# Fitting an antibody to the InsJ-like helix-turn-helix domain

How can an antibody cover an oily surface while satisfying the polar groups scattered across it? That is the problem posed by our target, the insertion element IS150 protein InsJ-like helix-turn-helix domain-containing protein, or possibly one domain of it. The site mixes aromatic and aliphatic side chains with amides and exposed backbone.

Target sequence: MPQARLPFFPEEIELINTYIGVQKKNGIIYYFNGMMPVFQHPEEDFSSFRLFTSQLVVNGNVKQVDIVRAFDVSPVSVKRWVKKYREKGAWAFFY

Starting antibody Fv: VH: QVQLVQSGAEVKKPGSSVKVSCKASGYDFAYYFLNWVRQAPGQGLEWIGQIAPLFGATNYNAKFQGRVTITVDKSTTTAYMELSSLRSEDTAVYFCAGLAFNASAFALAYWGQGTTVTVSS VL: DIQMTQSPSSLSASVGDRVTITCKASQDIYKNLAWYQQKPGKAPKFLIYYAKYLAWGVPDRFSGSGSGTDFTLTISSLQPEDFATYFCQQNRNPPSTFGQGTKLEIK

In silico complex, binder last:
């Protein structure tokens, strides 16, 4: 079965939108609200990636298209993750 | 159920240090930054710093830089805040506080009960 | 540092009143503004995040609004349990900073 395209994580800080940033540093992905780091996960922890980016969308911090553009992931995948989060909550990403 | 349970009250002399603990449960401790905030008697809230528990990365308020050390023990899901060279103006209630697991990415949704630290001669 | 200035510093009101508290940031914080309620001897209680969203279990008589630098917390019909001190907080730029507080007292 083909896997969903793996996310791209920038080595230099990049803005997902005007106010939300992301950076990979030493194998760890850091997420920023402005200049305040708020969340982190290991770069290979795709469950945490999908959980947190879904939270960003549902909480109104970013749009789905911002996730698609910033991480080079498919729109269908993002829509699916966001729907999963809305319907089943956070733990659904870890089973 | 998210819980943050802190160590008990401390009375300290000027020039000494205090180490406050914060035991966390009910969420993925390693992934969310944990924050420390204090409140002097009759005063507002003051942010001290935060820690990323996964590898212990910290950010400190410059006011406390050089006097504060925030650490974690991931095996016990416990955070620690140590404040050195204590002064009478460090008398305050010290809180640990965490971000919401699934709703409030940018607010301190969960608070410990507070630890009163009194610095007196 | 981003300064958060609340108005008024204190306020007397009666049960049933509509109460408005304002918070002004010294710099643009977009919507990264939270509101907290604190009663004496207790930890702050989280009320509102992202300027307008109610935390779980917060009554809908509480509402928040604003973006940029100017924010408002409104209690539409004051209840006895609402007499407390209210704080705003920006969590956009380190150091995170709080307003000085607004003490809401029974008239």
């Amino acid at each position: 079965m083909p896997q969903a395209r793996l996310p791209f994580f920038p080595e230099e800080i990049e803005l997902i939108n005007t106010y939300i940033g992301v950076q990979k540093k030493n194998g760890i992905i850091y997420y920023f609200n402005g200049m305040m780091p708020v969340f982190q996960h290991p770069e290979e922890d795709f469950s945490s990636f999908r959980l947190f980016t879904s939270q960003l969308v549902v909480n109104g911090n970013v749009k789905q298209v911002d996730i698609v553009r910033a991480f080079d992931v498919s729109p269908v995948s993002v829509k699916r993750w966001v729907k999963k989060y809305r319907e089943k909550g956070a733990w659904a990403f870890f089973y | 159920q998210v819980q943050l349970v802190q160590s008990g009250a401390e009375v300290k002399k000027p020039g000494s240090s205090v180490k406050v603990s914060c035991k966390a449960s009910g969420y993925d401790f390693a992934y969310y930054f944990l924050n420390w905030v204090r409140q002097a008697p009759g005063q507002g809230l003051e942010w001290i710093g935060q820690i990323a528990p996964l590898f212990g990365a910290t950010n400190y308020n410059a006011k406390f830089q050089g006097r504060v050390t925030i650490t974690v023990d991931k095996s016990t899901t416990t955070a620690y805040m140590e404040l050195s060279s204590l002064r009478s103006e460090d008398t305050a209630v010290y809180f640990c506080a965490g971000l919401a697991f699934n709703a409030s990415a940018f607010a301190l949704a969960y608070w410990g009960q507070g630890t009163t630290v009194t610095v007196s001669s | 540092d981003i300064q958060m200035t609340q108005s008024p510093s204190s306020l007397s009101a009666s049960v049933g009143d509509r109460v408005t508290i304002t918070c002004k940031a010294s710099q643009d914080i977009y919507k990264n503004l939270a509101w907290y309620q604190q009663k004496p001897g207790k930890a702050p209680k989280f009320l509102i995040y992202y300027a307008k969203y109610l935390a779980w279990g917060v009554p809908d008589r509480f509402s928040g609004s604003g973006s940029g630098t100017d924010f408002t917390l409104t209690i539409s019909s004051l209840q006895p349990e609402d007499f407390a001190t209210y704080f705003c907080q920006q969590n956009r730029n380190p150091p995170s900073t709080f307003g000085q507080g607004t003490k809401l007292e029974i008239k």

All structures and binding effects here are computed, and only experiments could confirm them. Numbering is sequential along each chain. Binder residues are marked VH or VL, and the residues they contact are the target's. Each variant is built on the running best, initially the starting design, and compared with it.

## 1. VH F101V and VL Y53R

VH F101, in CDR-H3, hydrogen-bonds through its backbone to target Q55, while VL Y53, in CDR-L2, grazes N59. How do these substitutions look for binding?

Result: Promising; predicted binding improves, and both are carried forward. VH V101 keeps the backbone bond. VL R53 lies against N59 and bonds to its backbone, and VH S104 gains a bond to Q55. Arginine's reach may help, though the pair shares the credit.

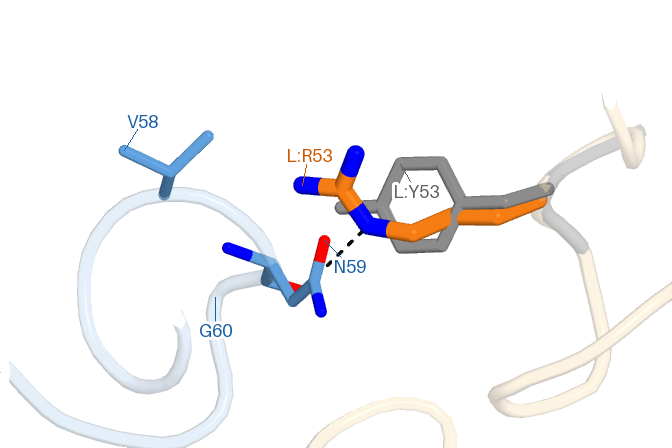
VL Y53R near target V58, N59 and G60, with the old side chain gray, the new one orange and target residues blue. Dashes in these pictures mark polar contacts in a single prediction; the text counts only contacts that most of the models share.

## 2. VH A103S and VH F106N

In CDR-H3, VH A103 touches target F39 and F52, and VH F106 nestles among I20, N33, V38 and N61. Does this variant bind less or more avidly than the running best?

Result: Less avidly, by prediction. No reliable bound arrangement emerges. Both substitutions put polar groups into largely oily surroundings, which probably costs hydrophobic contact.

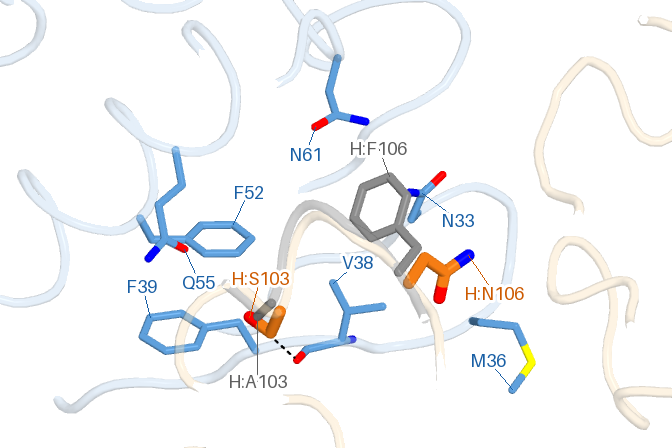
VH F106N and A103S with target N33, V38, F39 and F52.

## 3. VH S104T and VL S96Y

VH S104 hydrogen-bonds to target N59 and the Q55 backbone, and VL S96, in CDR-L3, brushes M36. What does this pair do to affinity?

Result: It reduces predicted affinity. VL Y96 rests against M36, but the binder shifts, VH T104 loses serine's bonds, and VH A103 leaves F39 and F52. Either larger side chain may be crowding the interface.

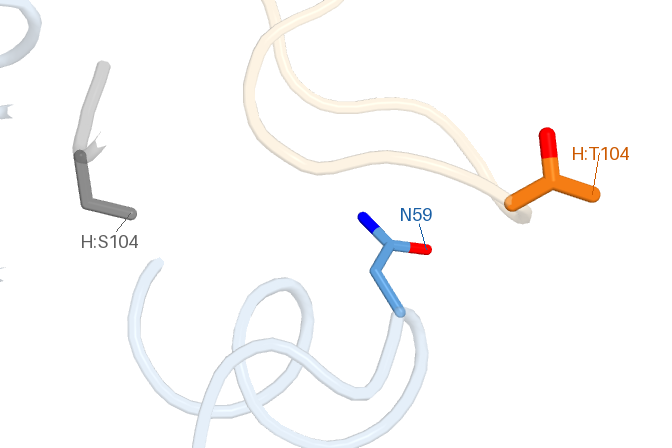
VH S104T near target N59, with the old binder laid onto the new pose.

## 4. VH Q50F and VH A105L

VH Q50, in CDR-H2, lightly touches target M36 and P37, and VH A105 skims N59. How does binding look with larger hydrophobic residues here?

Result: Poor; predicted binding deteriorates. VH F50 covers M36 and P37, and VH L105 reaches F52. However, VH F33 loses V38, VH A103 loses F39, and VH N102 loses its bond to N59. The bulk seems to displace existing contacts.

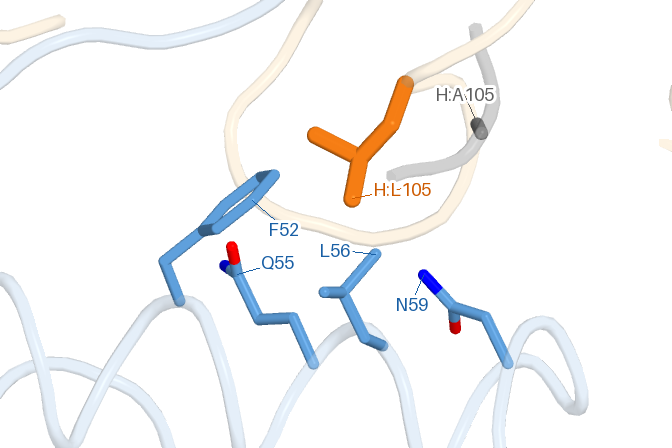
VH A105L with target F52, Q55, L56 and N59.

## 5. VH A52V and VL R92G

VH A52 sits against target Q40. VL R92 lies along Y19, N33 and G34, bonds to the Y19 backbone, and pairs backbone to backbone with M35 and M36. Is the variant's binding less or more avid?

Result: Less avid in the model. VH V52 still meets Q40, but VL G92 keeps only the M35 pairing. Losing arginine's long side chain is the likelier cause.

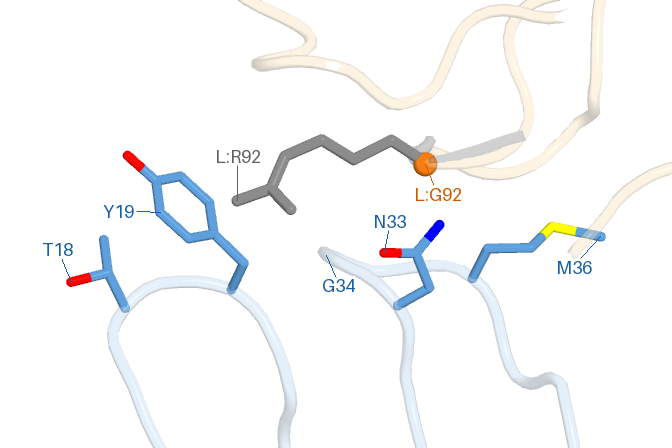
VL R92G with target Y19, N33, G34 and M36.

## 6. VH Y31N and VH L54K

VH Y31, in CDR-H1, touches target F39 and P42 and hydrogen-bonds to D45. VH L54, in CDR-H2, also touches P42. What happens to affinity?

Result: Predicted affinity stays about the same, and neither substitution is kept. VH N31 retains F39, pairs with the Q40 backbone and bonds to S48, while VH K54 still reaches P42. The new bonds may simply offset those lost.

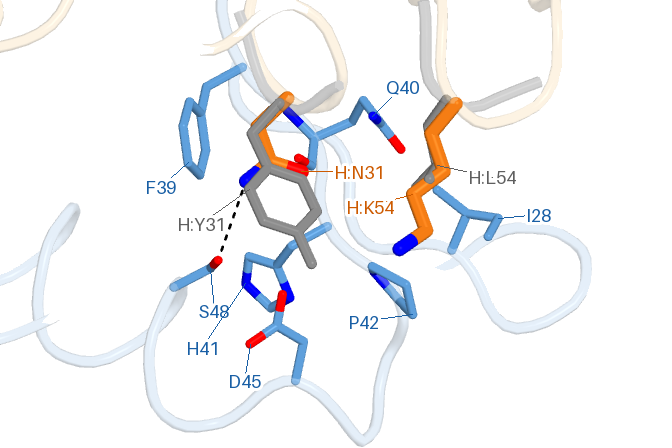
VH Y31N and L54K with target F39, Q40, P42, D45 and S48.

## 7. VH A30D and VH Y31P

VH A30 has only glancing contact with target Q40, and VH Y31 again meets F39, P42 and D45. How does this pair look for binding?

Result: Promising; computed binding improves, and both join the running best. VH D30 remains peripheral. VH P31 rests on F39 and pairs with the Q40 backbone, giving up P42 and D45. Proline may hold the loop in a suitable shape, although aspartate could also contribute.

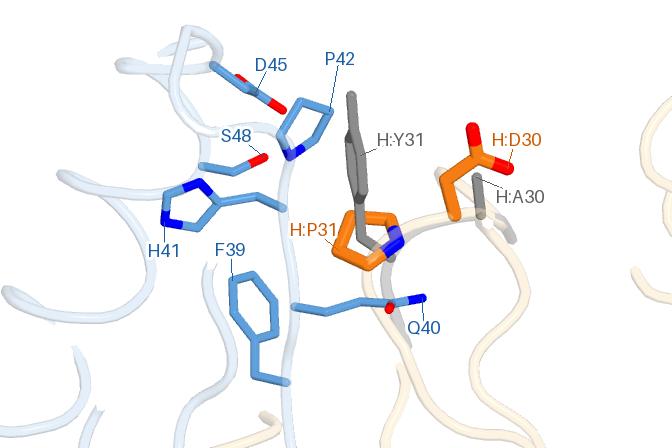
VH Y31P and A30D with target F39, Q40, P42 and D45.

## 8. VH P31Y and VL Y49E

VH P31 contacts target F39 and the Q40 backbone, whereas framework residue VL Y49 has no consistent partner. Would you expect less or more avid binding?

Result: Less avid binding is predicted. VH Y31 keeps the Q40 pairing, spreads from F39 to P42 and regains D45, and VL E49 finds no partner. Meanwhile, VH S104 loses its bonds to Q55 and N59. Extra local contact may not repay disruption elsewhere.

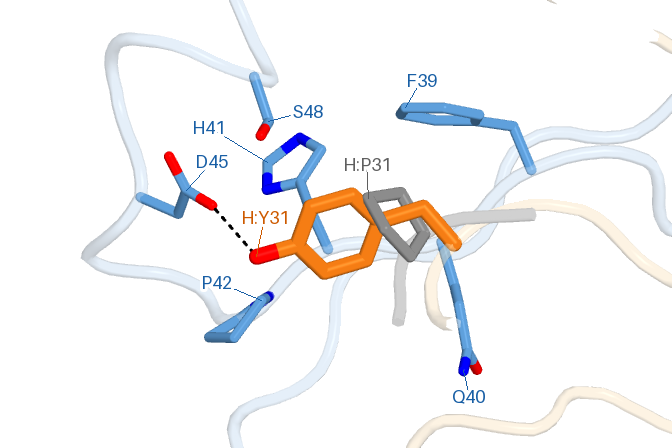
VH P31Y with target F39, Q40, H41, P42 and D45.

## 9. VH S104G and VL R53N

VH S104 bonds to target N59 and the Q55 backbone, and VL R53 bonds to the N59 backbone. What does shortening both do to affinity?

Result: It lowers computed affinity. VL N53 preserves the backbone bond, but VH G104 only brushes N59. Glycine offers no side chain to pack and may loosen the loop.

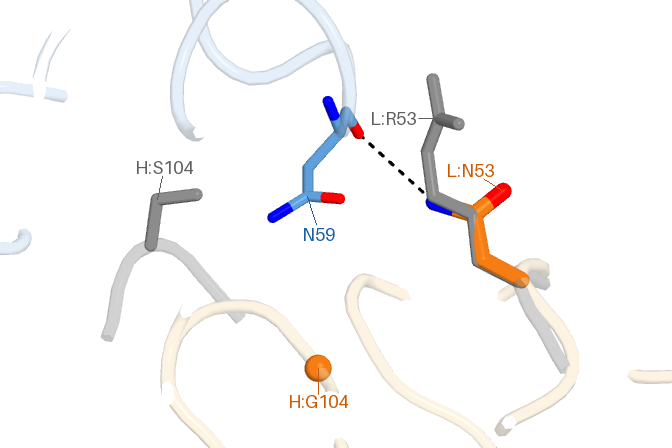
VH S104G and VL R53N near target N59, with the old binder laid onto the new pose.

## 10. VH D30E and VL S96L

VH D30 grazes target Q40, and VL S96 grazes M36. What is the outlook for binding?

Result: Poor; modelled binding weakens. VH E30 stays peripheral. VL L96 settles against M36, but VL N91 loses that contact and VH L54 loses H41. Both variants that enlarge VL 96 fare worse, hinting at limited room.

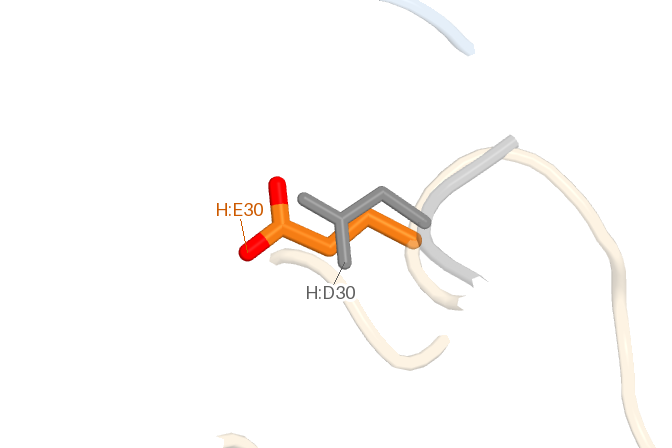
VH D30E, with no target residue close enough to be drawn.

## 11. VH P31L and VH A52Q

VH P31 meets target F39 and pairs with the Q40 backbone, while VH A52 leans on Q40. Does the variant bind less or more avidly?

Result: Far less avidly, the prediction says. VH Q52 hydrogen-bonds to Q40, but VH L31 loses the backbone pairing and VH L54 leaves Q40 and H41. Together, the larger residues probably disturb the fit along this strand.

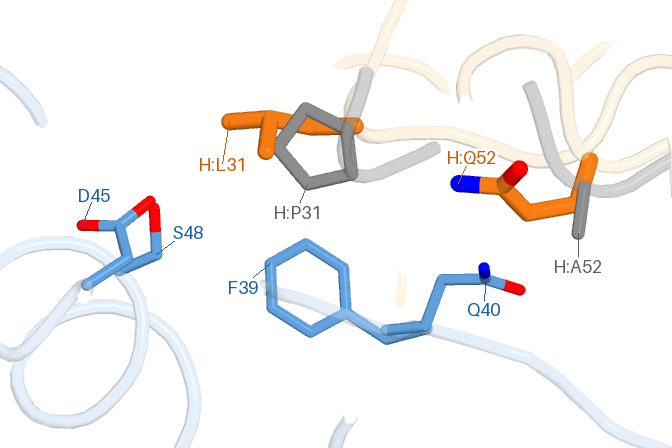
VH P31L and A52Q with target F39, Q40, D45 and S48.

## 12. VH F106Y and VL N93L

VH F106 contacts target I20, N33, V38, F52 and L56, and VL N93 skims M35 and M36. How does affinity respond?

Result: Predicted affinity falls sharply. VH Y106 bonds to N61 but loses F52 and L56, while VL L93 meets M35. The hydroxyl may pull the ring from its oily seat, though the leucine could share the blame.

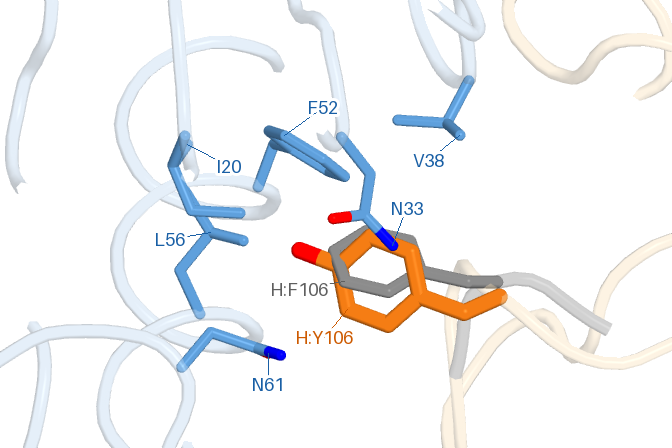
VH F106Y with target I20, V38, F52, L56 and N61.

## 13. VH N102G and VL P95N

VH N102 hydrogen-bonds to target N59, and VL P95, in CDR-L3, makes no lasting target contact. How does this pair look for binding?

Result: Very poor; predicted binding deteriorates greatly, and the complex cannot be modelled with confidence. Introducing glycine and removing proline could loosen both loops, besides deleting the amide that meets N59.

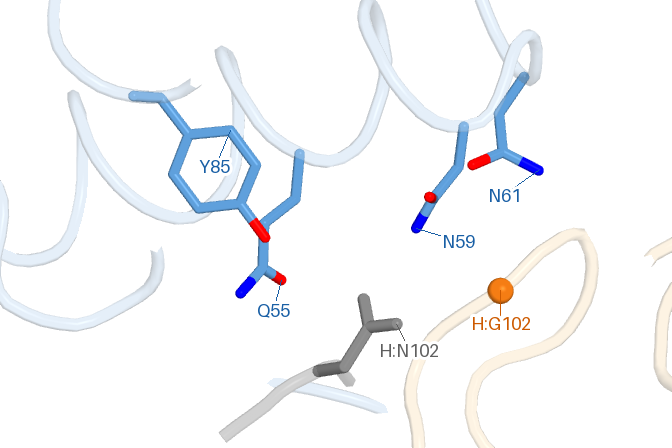
VH N102G near target Q55, N59 and N61, with the variant laid onto the earlier design's pose.

## 14. VH F55N and VL P95R

VH F55, in CDR-H2, rests on target I28, while VL P95 has no steady partner. Is binding less or more avid than in the running best?

Result: Less avid, as computed. VH N55 keeps I28 and adds a hydrogen bond to target Y30, and VL R95 finds no partner. These contacts do not explain the decline; the proline may support its loop's shape.

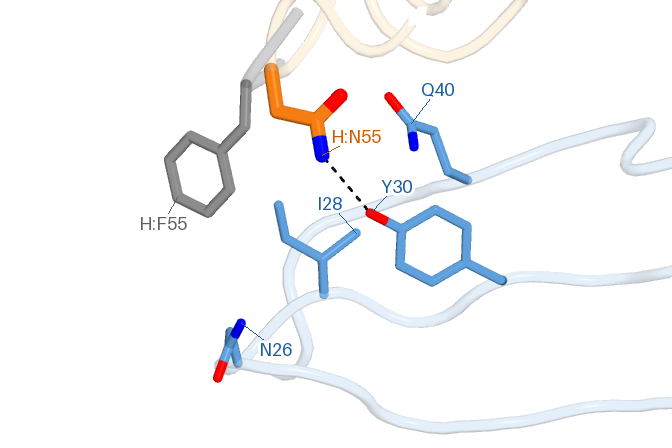
VH F55N with target N26, I28, Y30 and Q40.

## 15. VH F55N and VH S104A

VH F55 touches target I28, and VH S104 bonds to N59 and the Q55 backbone. What do these substitutions do to affinity?

Result: They raise predicted affinity, and both are carried forward. VH N55 again bonds to target Y30. VH A104 tucks against F52, Q55 and L56, and its backbone bonds to N59. A methyl group may suit this helix better than serine's hydroxyl, threonine's branch or bare glycine. F55N's presence here also casts suspicion on VL P95R in the previous variant.

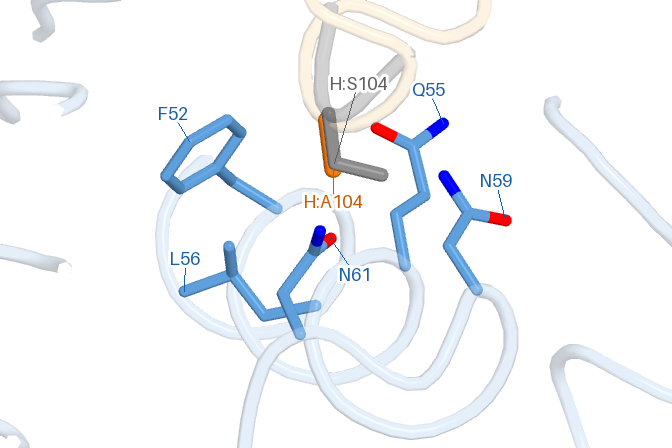
VH S104A with target F52, Q55, L56 and N59.

## 16. VH N102Y and VH A103L

VH N102 touches target Q55 and bonds to N59. VH A103 meets F39 and F52 and bonds through its backbone to Q55. How does binding look now?

Result: Poor; predicted binding declines. VH Y102 reaches target F93 but abandons N59, and VH L103 merely brushes Q55. The loop seems too closely fitted for this much bulk.

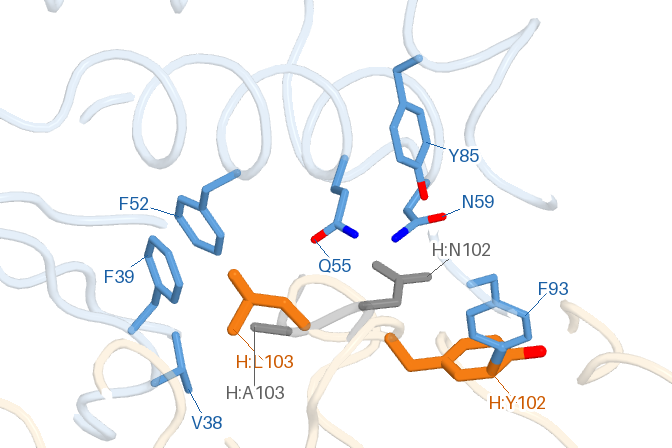
VH A103L and N102Y with target F39, F52, Q55, N59 and F93.

## What this target wants

The overall best is variant 15, carrying VH A30D, Y31P, F55N, F101V and S104A with VL Y53R. It is predicted to bind far better than the starting design, with a confidently modelled interface.

Final design: VH: QVQLVQSGAEVKKPGSSVKVSCKASGYDFDPYFLNWVRQAPGQGLEWIGQIAPLNGATNYNAKFQGRVTITVDKSTTTAYMELSSLRSEDTAVYFCAGLAVNAAAFALAYWGQGTTVTVSS VL: DIQMTQSPSSLSASVGDRVTITCKASQDIYKNLAWYQQKPGKAPKFLIYYAKRLAWGVPDRFSGSGSGTDFTLTISSLQPEDFATYFCQQNRNPPSTFGQGTKLEIK

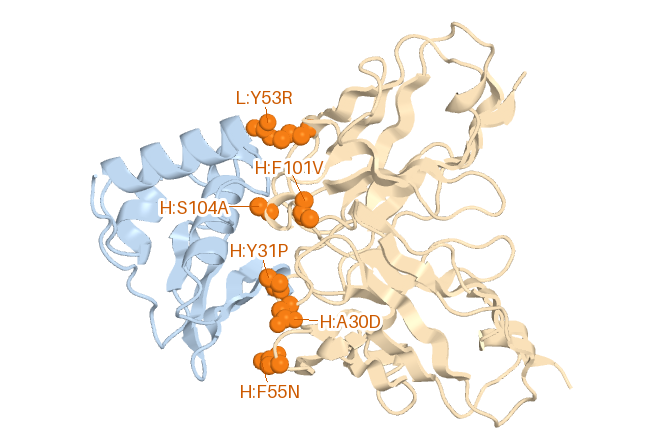
The whole final complex, with the target pale blue, the binder pale orange and side chains that differ from the start as orange spheres.

Since substitutions came in pairs, preferences at single positions remain inferences. The predictions favor a compact CDR-H3 against the target helix bearing F52, Q55 and N59: alanines at VH 103 and 104, an asparagine at VH 102 bonding to N59, and phenylalanine at VH 106 among I20, V38 and L56.

Along the target strand around Q40, they favor proline at VH 31 and a small residue at VH 52, with VH F33 covering P37 to Q40 and VH N55 bonding to target Y30. Arginines at VL 53 and 92 suit the target loops, offering both a long surface and hydrogen bonds to backbone.

The predictions discourage extra bulk at VH 102 to 105 or VL 96, polar groups at VH 103 and 106, glycine in place of contacting residues, and replacing VL P95. Above all, they favor new contacts that leave the existing fit intact.